The target was a 4,5-dioxygenase from Betaproteobacteria.

Target sequence: MPLIYHAHVYFLPEQISTAETLHGVLSKTLPASCWMGDLIHREVGPHTQPMFEINFDENLLIEVRALLEAQRGGLSVLIHPELTDDVEAHTDSASWLGEELALKIYTLSRGE

Starting nanobody, numbered sequentially along its chain: QVQLQESGGGLVQAGGSLRLSCAASGRSISNYAMGWYRQAPGKEREFVATISRSGLPRYADSVKGRFTISRDNAKNTVYLQMNSLKPEDTAVYYCAASTIGAASGIRSADLVDYWGQGTQVTVSS

Computed backbone of the complex, before any changes:
């Protein structure tokens, strides 16, 4: 089975319009098999800023990363695989576009 | 909005098995992380199991090895297979959905956006 990746696009309250515009553009430009959630206007789990999430198959990683790099503007993006070891997923296996943000690693588990 | 309806609860003897189902309507569960919580009388609601949009499950320590969560997006249904049941598993079991699709590390009821009505599971000695 192909590995699933997550991309998290972060925004600050003052960047909501930028995030909404990007979300709208991505809804038209992402490959059809990608899933994209709504903007989440609060911190959840390990995430230290509001964000929205994209889920996609590993075979789309190059394409999705390129779209995000081209269109994110100044917004930070976390890209990581979905792994049983969530700490590994958000640390050693993660990559960032733009500024790397702090994550609440203590909220994650290694899938014991 | 998604509506969740549990079924499959009932009375079972210790050591027995039950399979709970959670039928969703209104929206596809492909948009949600799904989970099961339970609440015994006089106790706080507790996390039992969650499963991410992509099918990665997580379990409470008290049920690991005995319970299995699964999802069938085509049938818009989530299941909880409960084996080796114990009297302490007696509770009302609630189906839960979260708009946070990457919920495989999230074990807080505060992140649940939609709850079912609950189904009673009673395990007799």
């Amino acid at each position: 089975m192909p590995l699933i990746y997550h991309a998290h696009v972060y925004f600050l309250p003052e960047q909501i319009s930028t995030a909404e515009t990007l979300h709208g553009v991505l809804s038209k430009t992402l490959p059809a098999s990608c899933w994209m959630g709504d903007l989440i206007h609060r911190e959840v789990g390990p995430h230290t800023q509001p964000m929205f999430e994209i889920n996609f198959d590993e075979n789309l990683l190059i394409e999705v990363r390129a779209l995000l790099e081209a269109q994110r503007g100044g917004l930070s993006v976390l890209i990581h695989p979905e792994l049983t070891d969530d700490v590994e997923a958000h640390t050693d296996s993660a990559s960032w576009l733009g500024e790397e943000l702090a994550l609440k690693i203590y909220t994650l588990s290694r899938g014991e | 909005q998604v509506q969740l309806q549990e079924s499959g609860g009932g009375l079972v003897q210790a050591g027995g098995s039950l399979r709970l189902s959670c039928a969703a309507s209104g929206r596809s569960i492909s948009n949600y992380a799904m989970g099961w919580y339970r609440q015994a009388p006089g106790k706080e609601r507790e996390f039992v199991a969650t499963i991410s949009r992509s099918g990665l499950p997580r379990y409470a320590d008290s049920v690991k090895g005995r319970f299995t969560i699964s999802r069938d997006n085509a049938k818009n249904t989530v299941y909880l297979q409960m084996n080796s049941l114990k009297p302490e598993d007696t509770a009302v079991y609630y189906c839960a959905a979260s708009t946070i699709g990457a919920a495989s590390g999230i074990r807080s009821a505060d992140l649940v956006d939609y709850w079912g009505q609950g189904t009673q599971v009673t395990v007799s000695s």

All structures and binding effects described here were predicted by computation, and none was measured.

## Mutant 1: R53->H

The substitution R53->H was expected to hurt binding relative to the starting nanobody, which served as the first template. In CDR2, R53 had rested against target W35 and hydrogen-bonded to target N55. The shorter histidine may have suited this site less well, but the mutant could not be placed reliably on the target.

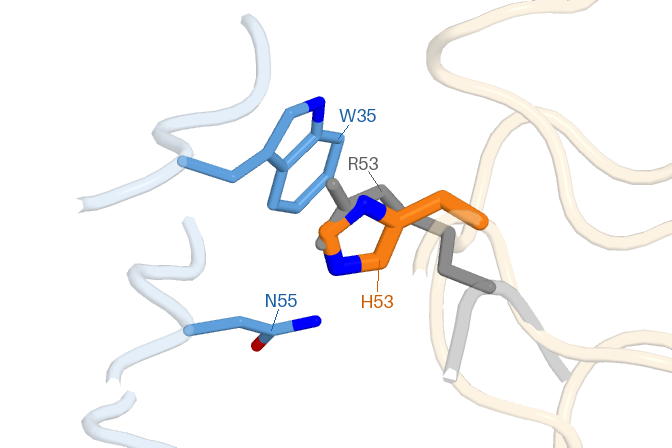
R53->H beside target W35 and N55, with the old side chain in gray, the new one in orange and target residues in blue. Here and below, any dashes link polar atoms that lie close in one sampled model; a bond that most other predictions lack is treated as absent in the text.

## Mutant 2: I100->L + G105->R

The CDR3 pair I100->L + G105->R was expected to hurt. In the template, I100 lay against target V44, while G105 only grazed target D86 and T107. Arginine added bulk and charge where there had been no side chain, but without a dependable model of the complex, neither substitution could be singled out.

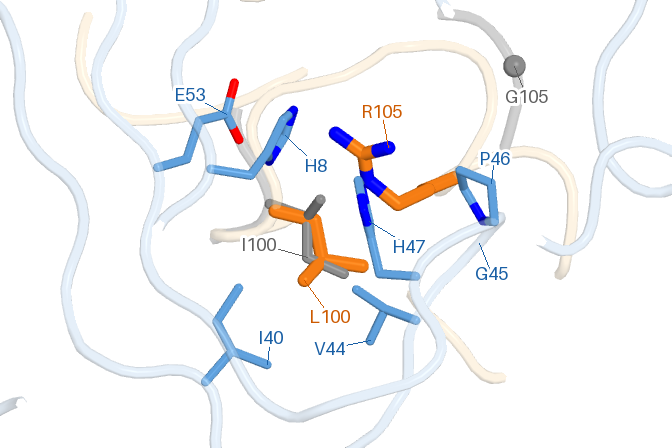
I100->L + G105->R laid onto the template's pose, near target H8, I40, V44, G45, P46, H47 and E53.

## Mutant 3: L56->F + T99->K

Combining L56->F + T99->K was expected to hurt. L56 in CDR2 had packed against target E82, and T99 in CDR3 had lightly touched target W35. Both replacements were larger and may have been hard to accommodate, although the mutant's binding mode was too uncertain to show this.

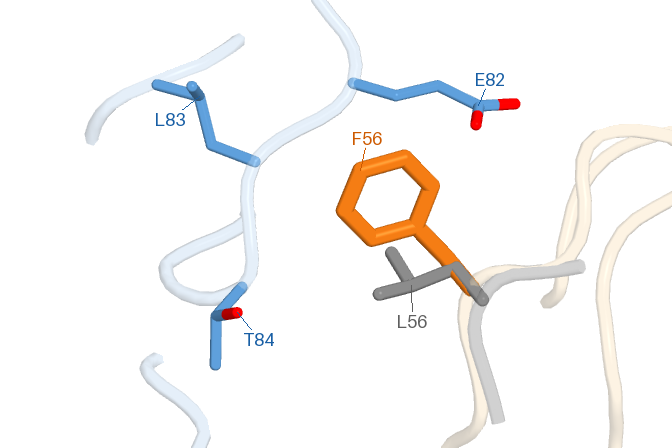
L56->F near target E82, L83 and T84.

## Mutant 4: S54->T + A102->V

S54->T + A102->V was expected to hurt binding. S54 in CDR2 had contacted target I4 and hydrogen-bonded to target E82, while A102 in CDR3 brushed target H6 and E53. Threonine kept the hydroxyl, but both new side chains branched close to the backbone. Crowding was therefore plausible, though no reliable structure supported it.

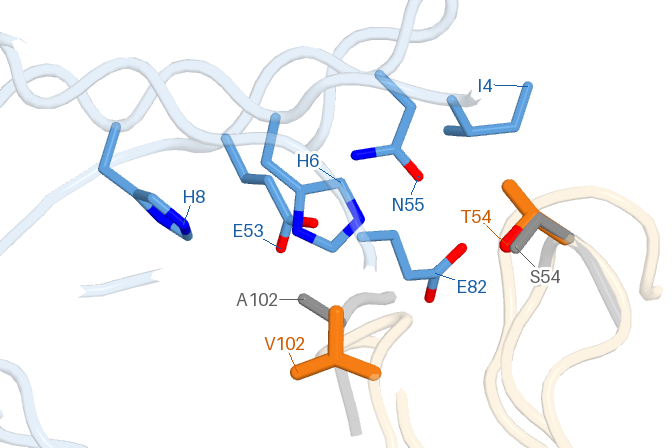
S54->T + A102->V laid onto the template's pose, near target I4, H6, H8, E53, N55 and E82.

## Mutant 5: R53->M + D110->Y

Together, R53->M + D110->Y were expected to hurt. Methionine lacked the polar tip with which binder R53, lying against target W35, could bond to target N55. In CDR3, tyrosine removed a negative charge that had been in slight contact with target R42. Either loss could have mattered, and the mutant's placement remained unresolved.

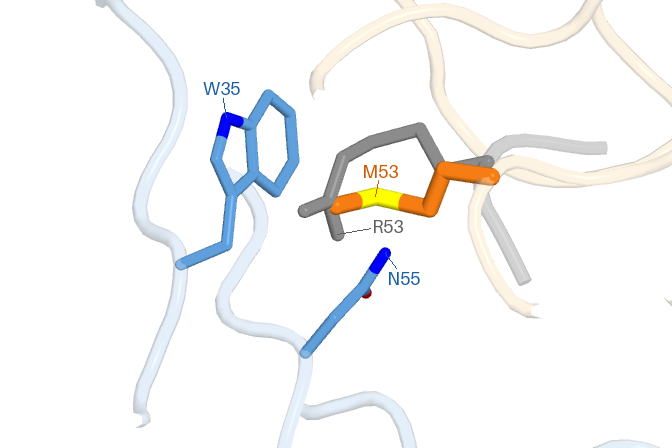
R53->M beside target W35 and N55.

## Mutant 6: N31->D + I100->L

N31->D + I100->L was expected to help, and this mutant became the template. In CDR1, D31 preserved the hydrogen bond to target W35. Whereas I100 had packed only against target V44, L100 also reached target I40, M51 and E53, although binder S54 lost its contact with target I4.

Leucine branches farther from the backbone than isoleucine and may have fitted this largely nonpolar patch better, but its effect was not isolated. Its presence here also cast suspicion on G105->R in mutant 2.

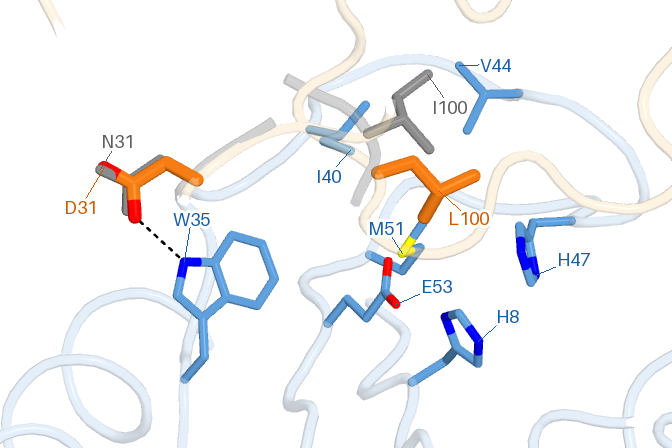
N31->D + I100->L with target H8, W35, I40, V44, H47, M51 and E53.

## Mutant 7: G101->R + A102->S

On the new template, G101->R + A102->S was expected to hurt badly. The backbone of G101 in CDR3 had hydrogen-bonded to target E53, with A102 just touching target H6 and E53. No dependable complex emerged. A long arginine may have disturbed a loop lying so close to the target, though the serine could not be excluded on this evidence.

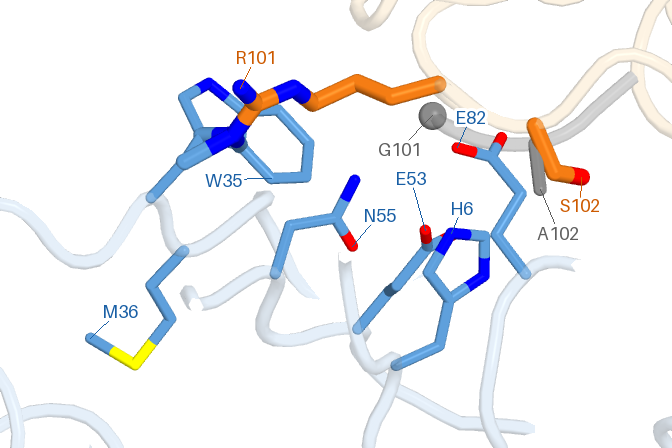
G101->R + A102->S among target H6, W35, M36, E53, N55 and E82.

## Mutant 8: L56->H + G105->S

The pair L56->H + G105->S was expected to hurt considerably. L56 had leaned on target E82, whereas G105 had no stable partner in this template, and the mutant could not be positioned with confidence. As in mutant 3, a ring may have been a poor replacement for leucine, but each case included a second substitution.

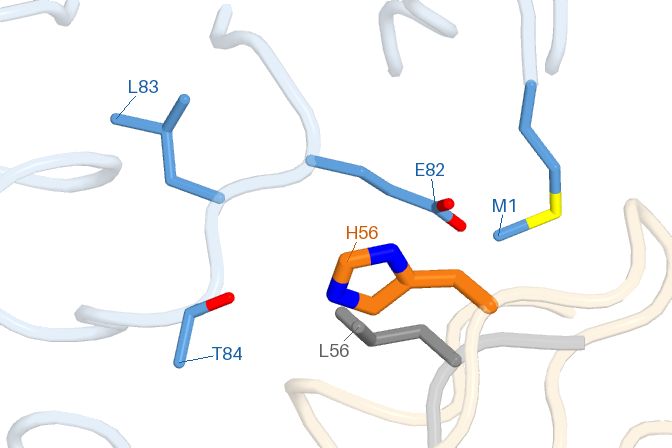
L56->H near target M1, E82, L83 and T84.

## Mutant 9: T99->W

By itself, T99->W was expected to hurt severely. Threonine had made only glancing contact with target W35 and I40, and the tryptophan mutant gave no trustworthy binding mode. The large indole probably lacked room, suggesting that light contact need not mean a cavity waiting to be filled.

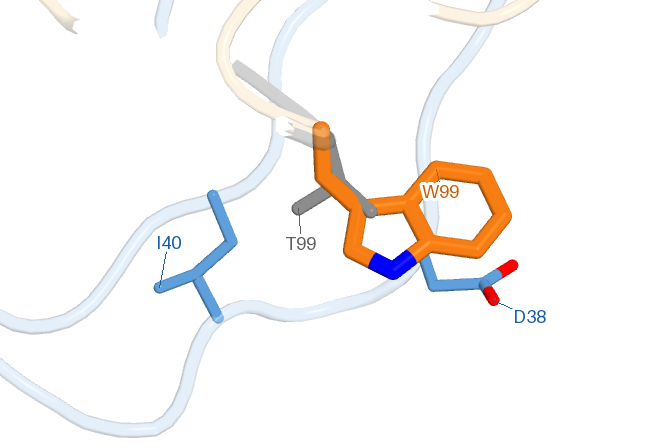
T99->W beside target D38 and I40.

## Mutant 10: S104->R + V112->R

Introducing S104->R + V112->R into CDR3 was expected to hurt. Position 104 went from grazing target D86 and L108 to grazing G45, P46 and L108, and position 112 had no steady contact before or after. Binder L56 gained packing with target L83, and framework D61 no longer sat near the like-charged target E112, but binder L111 lost target V44. That loss, with two added charges that formed no salt bridge to the target, may have outweighed the gains.

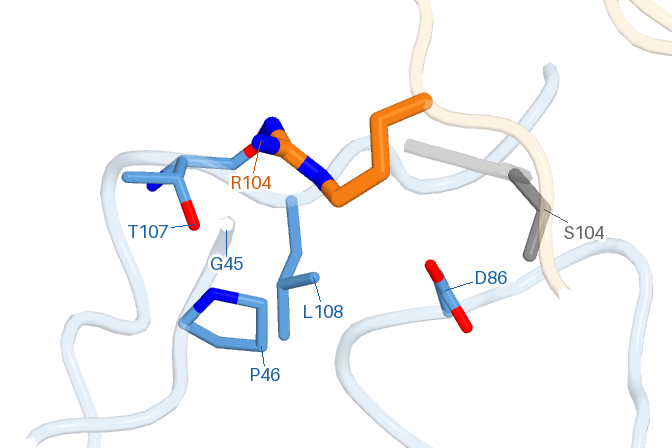
S104->R near target G45, P46, D86, T107 and L108.

## Mutant 11: A102->S

A102->S alone was expected to help and was carried forward. Where alanine had merely brushed target H6 and E53, serine packed against H6 and hydrogen-bonded to E53 through both backbone and side chain. Binder L100 also gained contact with target H47. A small hydroxyl seemed well suited to the carboxylate, adding a donor with little bulk, and the result pointed to arginine as the liability in mutant 7.

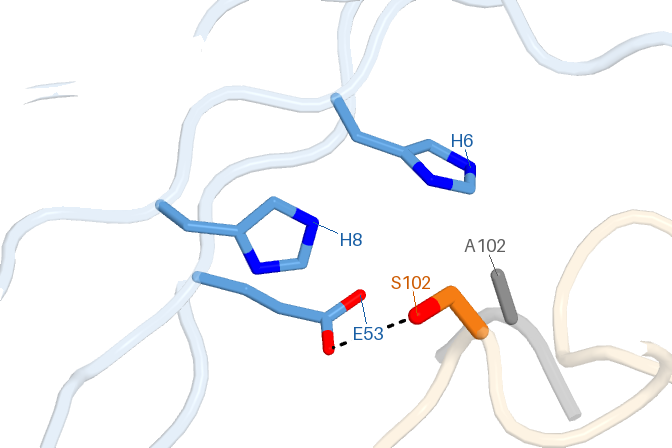
A102->S with target H6, H8 and E53.

## Mutant 12: R53->M

R53->M, now on its own, was expected to hurt. Methionine maintained packing against target W35 but gave up the hydrogen bond to target N55, and binder L100 lost target H47. The substitution apparently removed interactions without supplying any in return.

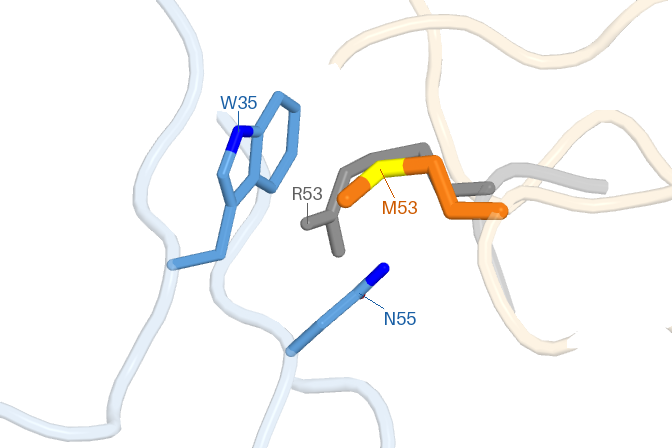
R53->M next to target W35 and N55.

## Mutant 13: R53->V + L111->A

R53->V + L111->A was expected to help, and both substitutions entered the template. V53 stayed against target W35 without bonding to N55. In CDR3, position 111 exchanged packing against target V44 and G45 for a backbone hydrogen bond to target R42.

Elsewhere, the backbone of binder S30 bonded to target W35, S104 bonded to target D86, and L100 gained packing with target E53. Hydrogen bonds were lost from binder D31, S52 and R58 to target W35, E82 and the L83 backbone, respectively. The smaller side chains may have let the loops settle more favorably, although neither could be credited alone. The bond to target N55 appeared dispensable in this setting.

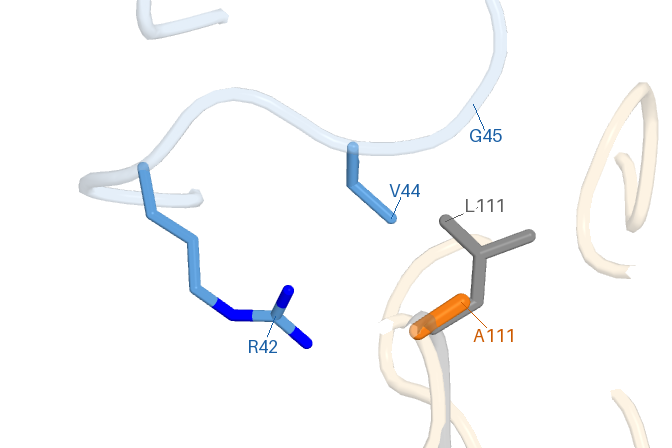
L111->A beside target R42, V44 and G45.

## Mutant 14: S28->T + S104->G

S28->T + S104->G was expected to hurt. Position 28 in CDR1 made no lasting contact in either form, while glycine at 104 gave up the hydrogen bond to target D86. Binder L100 also lost target E53, and new contacts from R58 to target L83 and T84 did not compensate. The missing hydroxyl at 104 seemed the likelier cause.

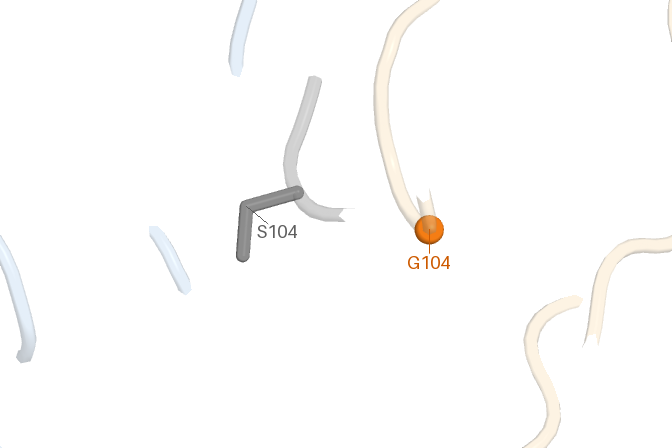
S104->G with the old binder laid onto the new pose and no target residue close enough to draw.

## Mutant 15: G105->P

The substitution G105->P was expected to hurt. Glycine had skimmed target G45, P46, D86, T107 and L108, whereas proline held no steady contact, though binder S52 regained its bond to target E82. These contacts explained little; proline may have restricted a loop shape that glycine allowed.

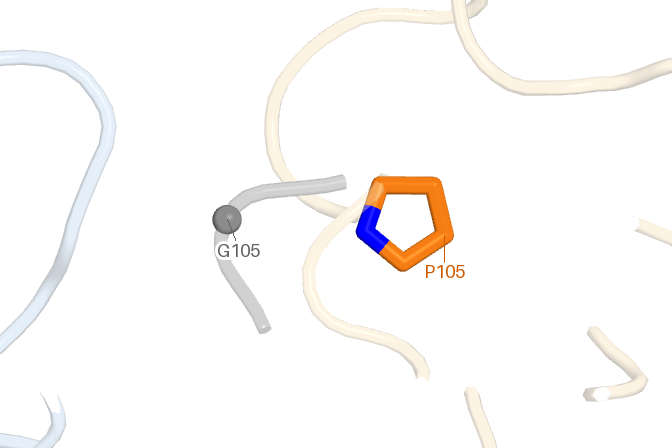
G105->P with the old binder laid onto the new pose, where no target residue lay near enough to draw.

## Mutant 16: G101->R

G101->R was expected to hurt, though less than the pair in mutant 7. Arginine retained the backbone bond to target E53 and packed against target W35 and N55, but the nanobody shifted. Binder R58, L100 and G105 gained contacts with target L83, M51 and S109, respectively, while S30 and V53 lost target W35 and S104 lost its bond to target D86. Arginine seemed to win its place by displacing more useful interactions.

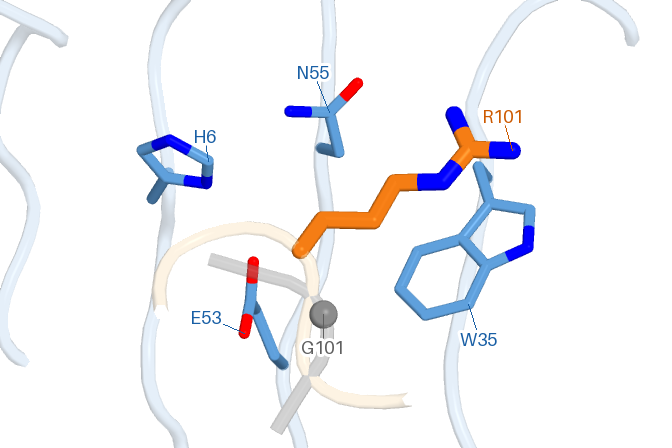
G101->R among target H6, W35, E53 and N55.

## Mutant 17: V53->I + L100->N

Jointly, V53->I + L100->N were expected to hurt greatly. I53 reached target N55 as well as W35, but N100 kept only V44 of leucine's target partners I40, V44 and E53. Framework K64 also lost contact with target E112. Placing a polar amide on a largely nonpolar patch was the more plausible cause, although it was not tested alone.

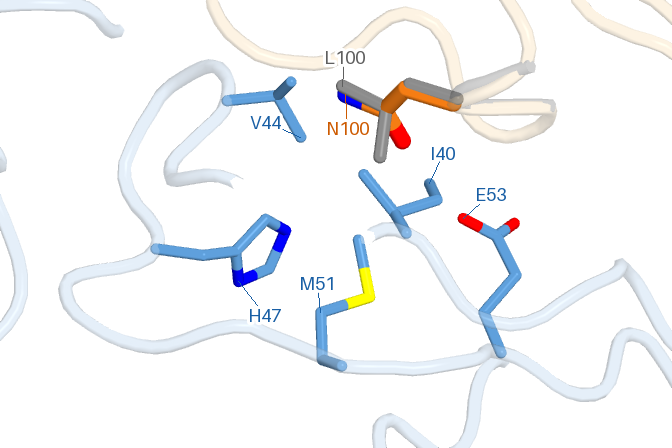
L100->N near target I40, V44, H47, M51 and E53.

## Mutant 18: L100->R

L100->R was expected to hurt severely. Leucine had nestled against target I40, V44 and E53, and with arginine no reliable complex was obtained. Despite the nearby glutamate, the site appeared to favor a compact hydrocarbon over a long, positively charged side chain.

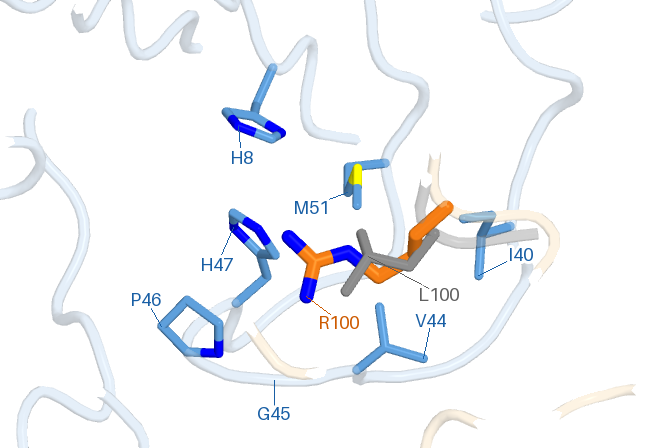
L100->R with target H8, I40, V44, G45, P46, H47 and M51.

## The final design and the target's preferences

Mutant 13 was the best design overall. It carried N31->D + R53->V + I100->L + A102->S + L111->A and was predicted to bind far better than the starting nanobody, with a confidently modelled interface.

Final sequence: QVQLQESGGGLVQAGGSLRLSCAASGRSISDYAMGWYRQAPGKEREFVATISVSGLPRYADSVKGRFTISRDNAKNTVYLQMNSLKPEDTAVYYCAASTLGSASGIRSADAVDYWGQGTQVTVSS

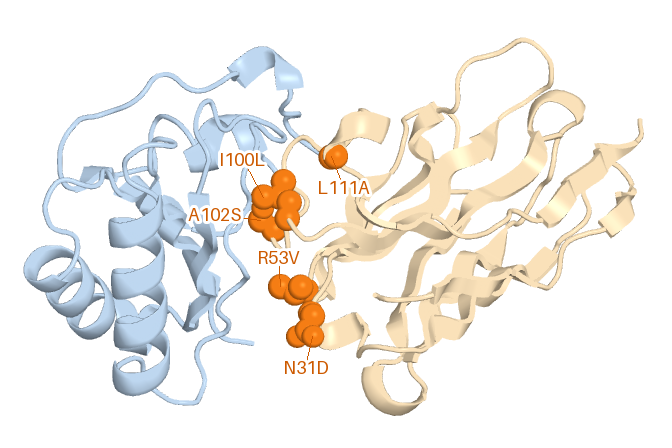
The final complex, with the target in pale blue, the binder in pale orange and side chains differing from the start as orange spheres.

The predictions favored a CDR3 with one hydrophobic anchor among small residues. Leucine at 100 covered target I40, V44 and E53, with T99 also against target I40. Glycine at 101 and serine at 102 supplied hydrogen bonds to target E53, and serine at 104 bonded to target D86. Target R42 was held by the backbones of binder D110 and A111 and by a salt bridge from D113.

Around this core, target W35 met the S30 backbone and a compact valine at 53, which was favored together with alanine at 111. Binder S54 and L56 offered target E82 a hydroxyl and an aliphatic surface, with S54 also against target I4. Binder R27 and R58 formed salt bridges with target D38 and D86, and framework K64 contacted target G111 and E112, although these three binder positions were never varied.

The predictions disfavored polar or charged residues at 100, bulky ones at 99 and 101, histidine or methionine at 53, and proline at 105. Less certainly, because the evidence came from paired substitutions, they also disfavored rings at 56 and other replacements of S104 or G105. Overall, they favored a close hydrophobic fit and small hydrogen-bond donors facing the target's carboxylates over added size or positive charge.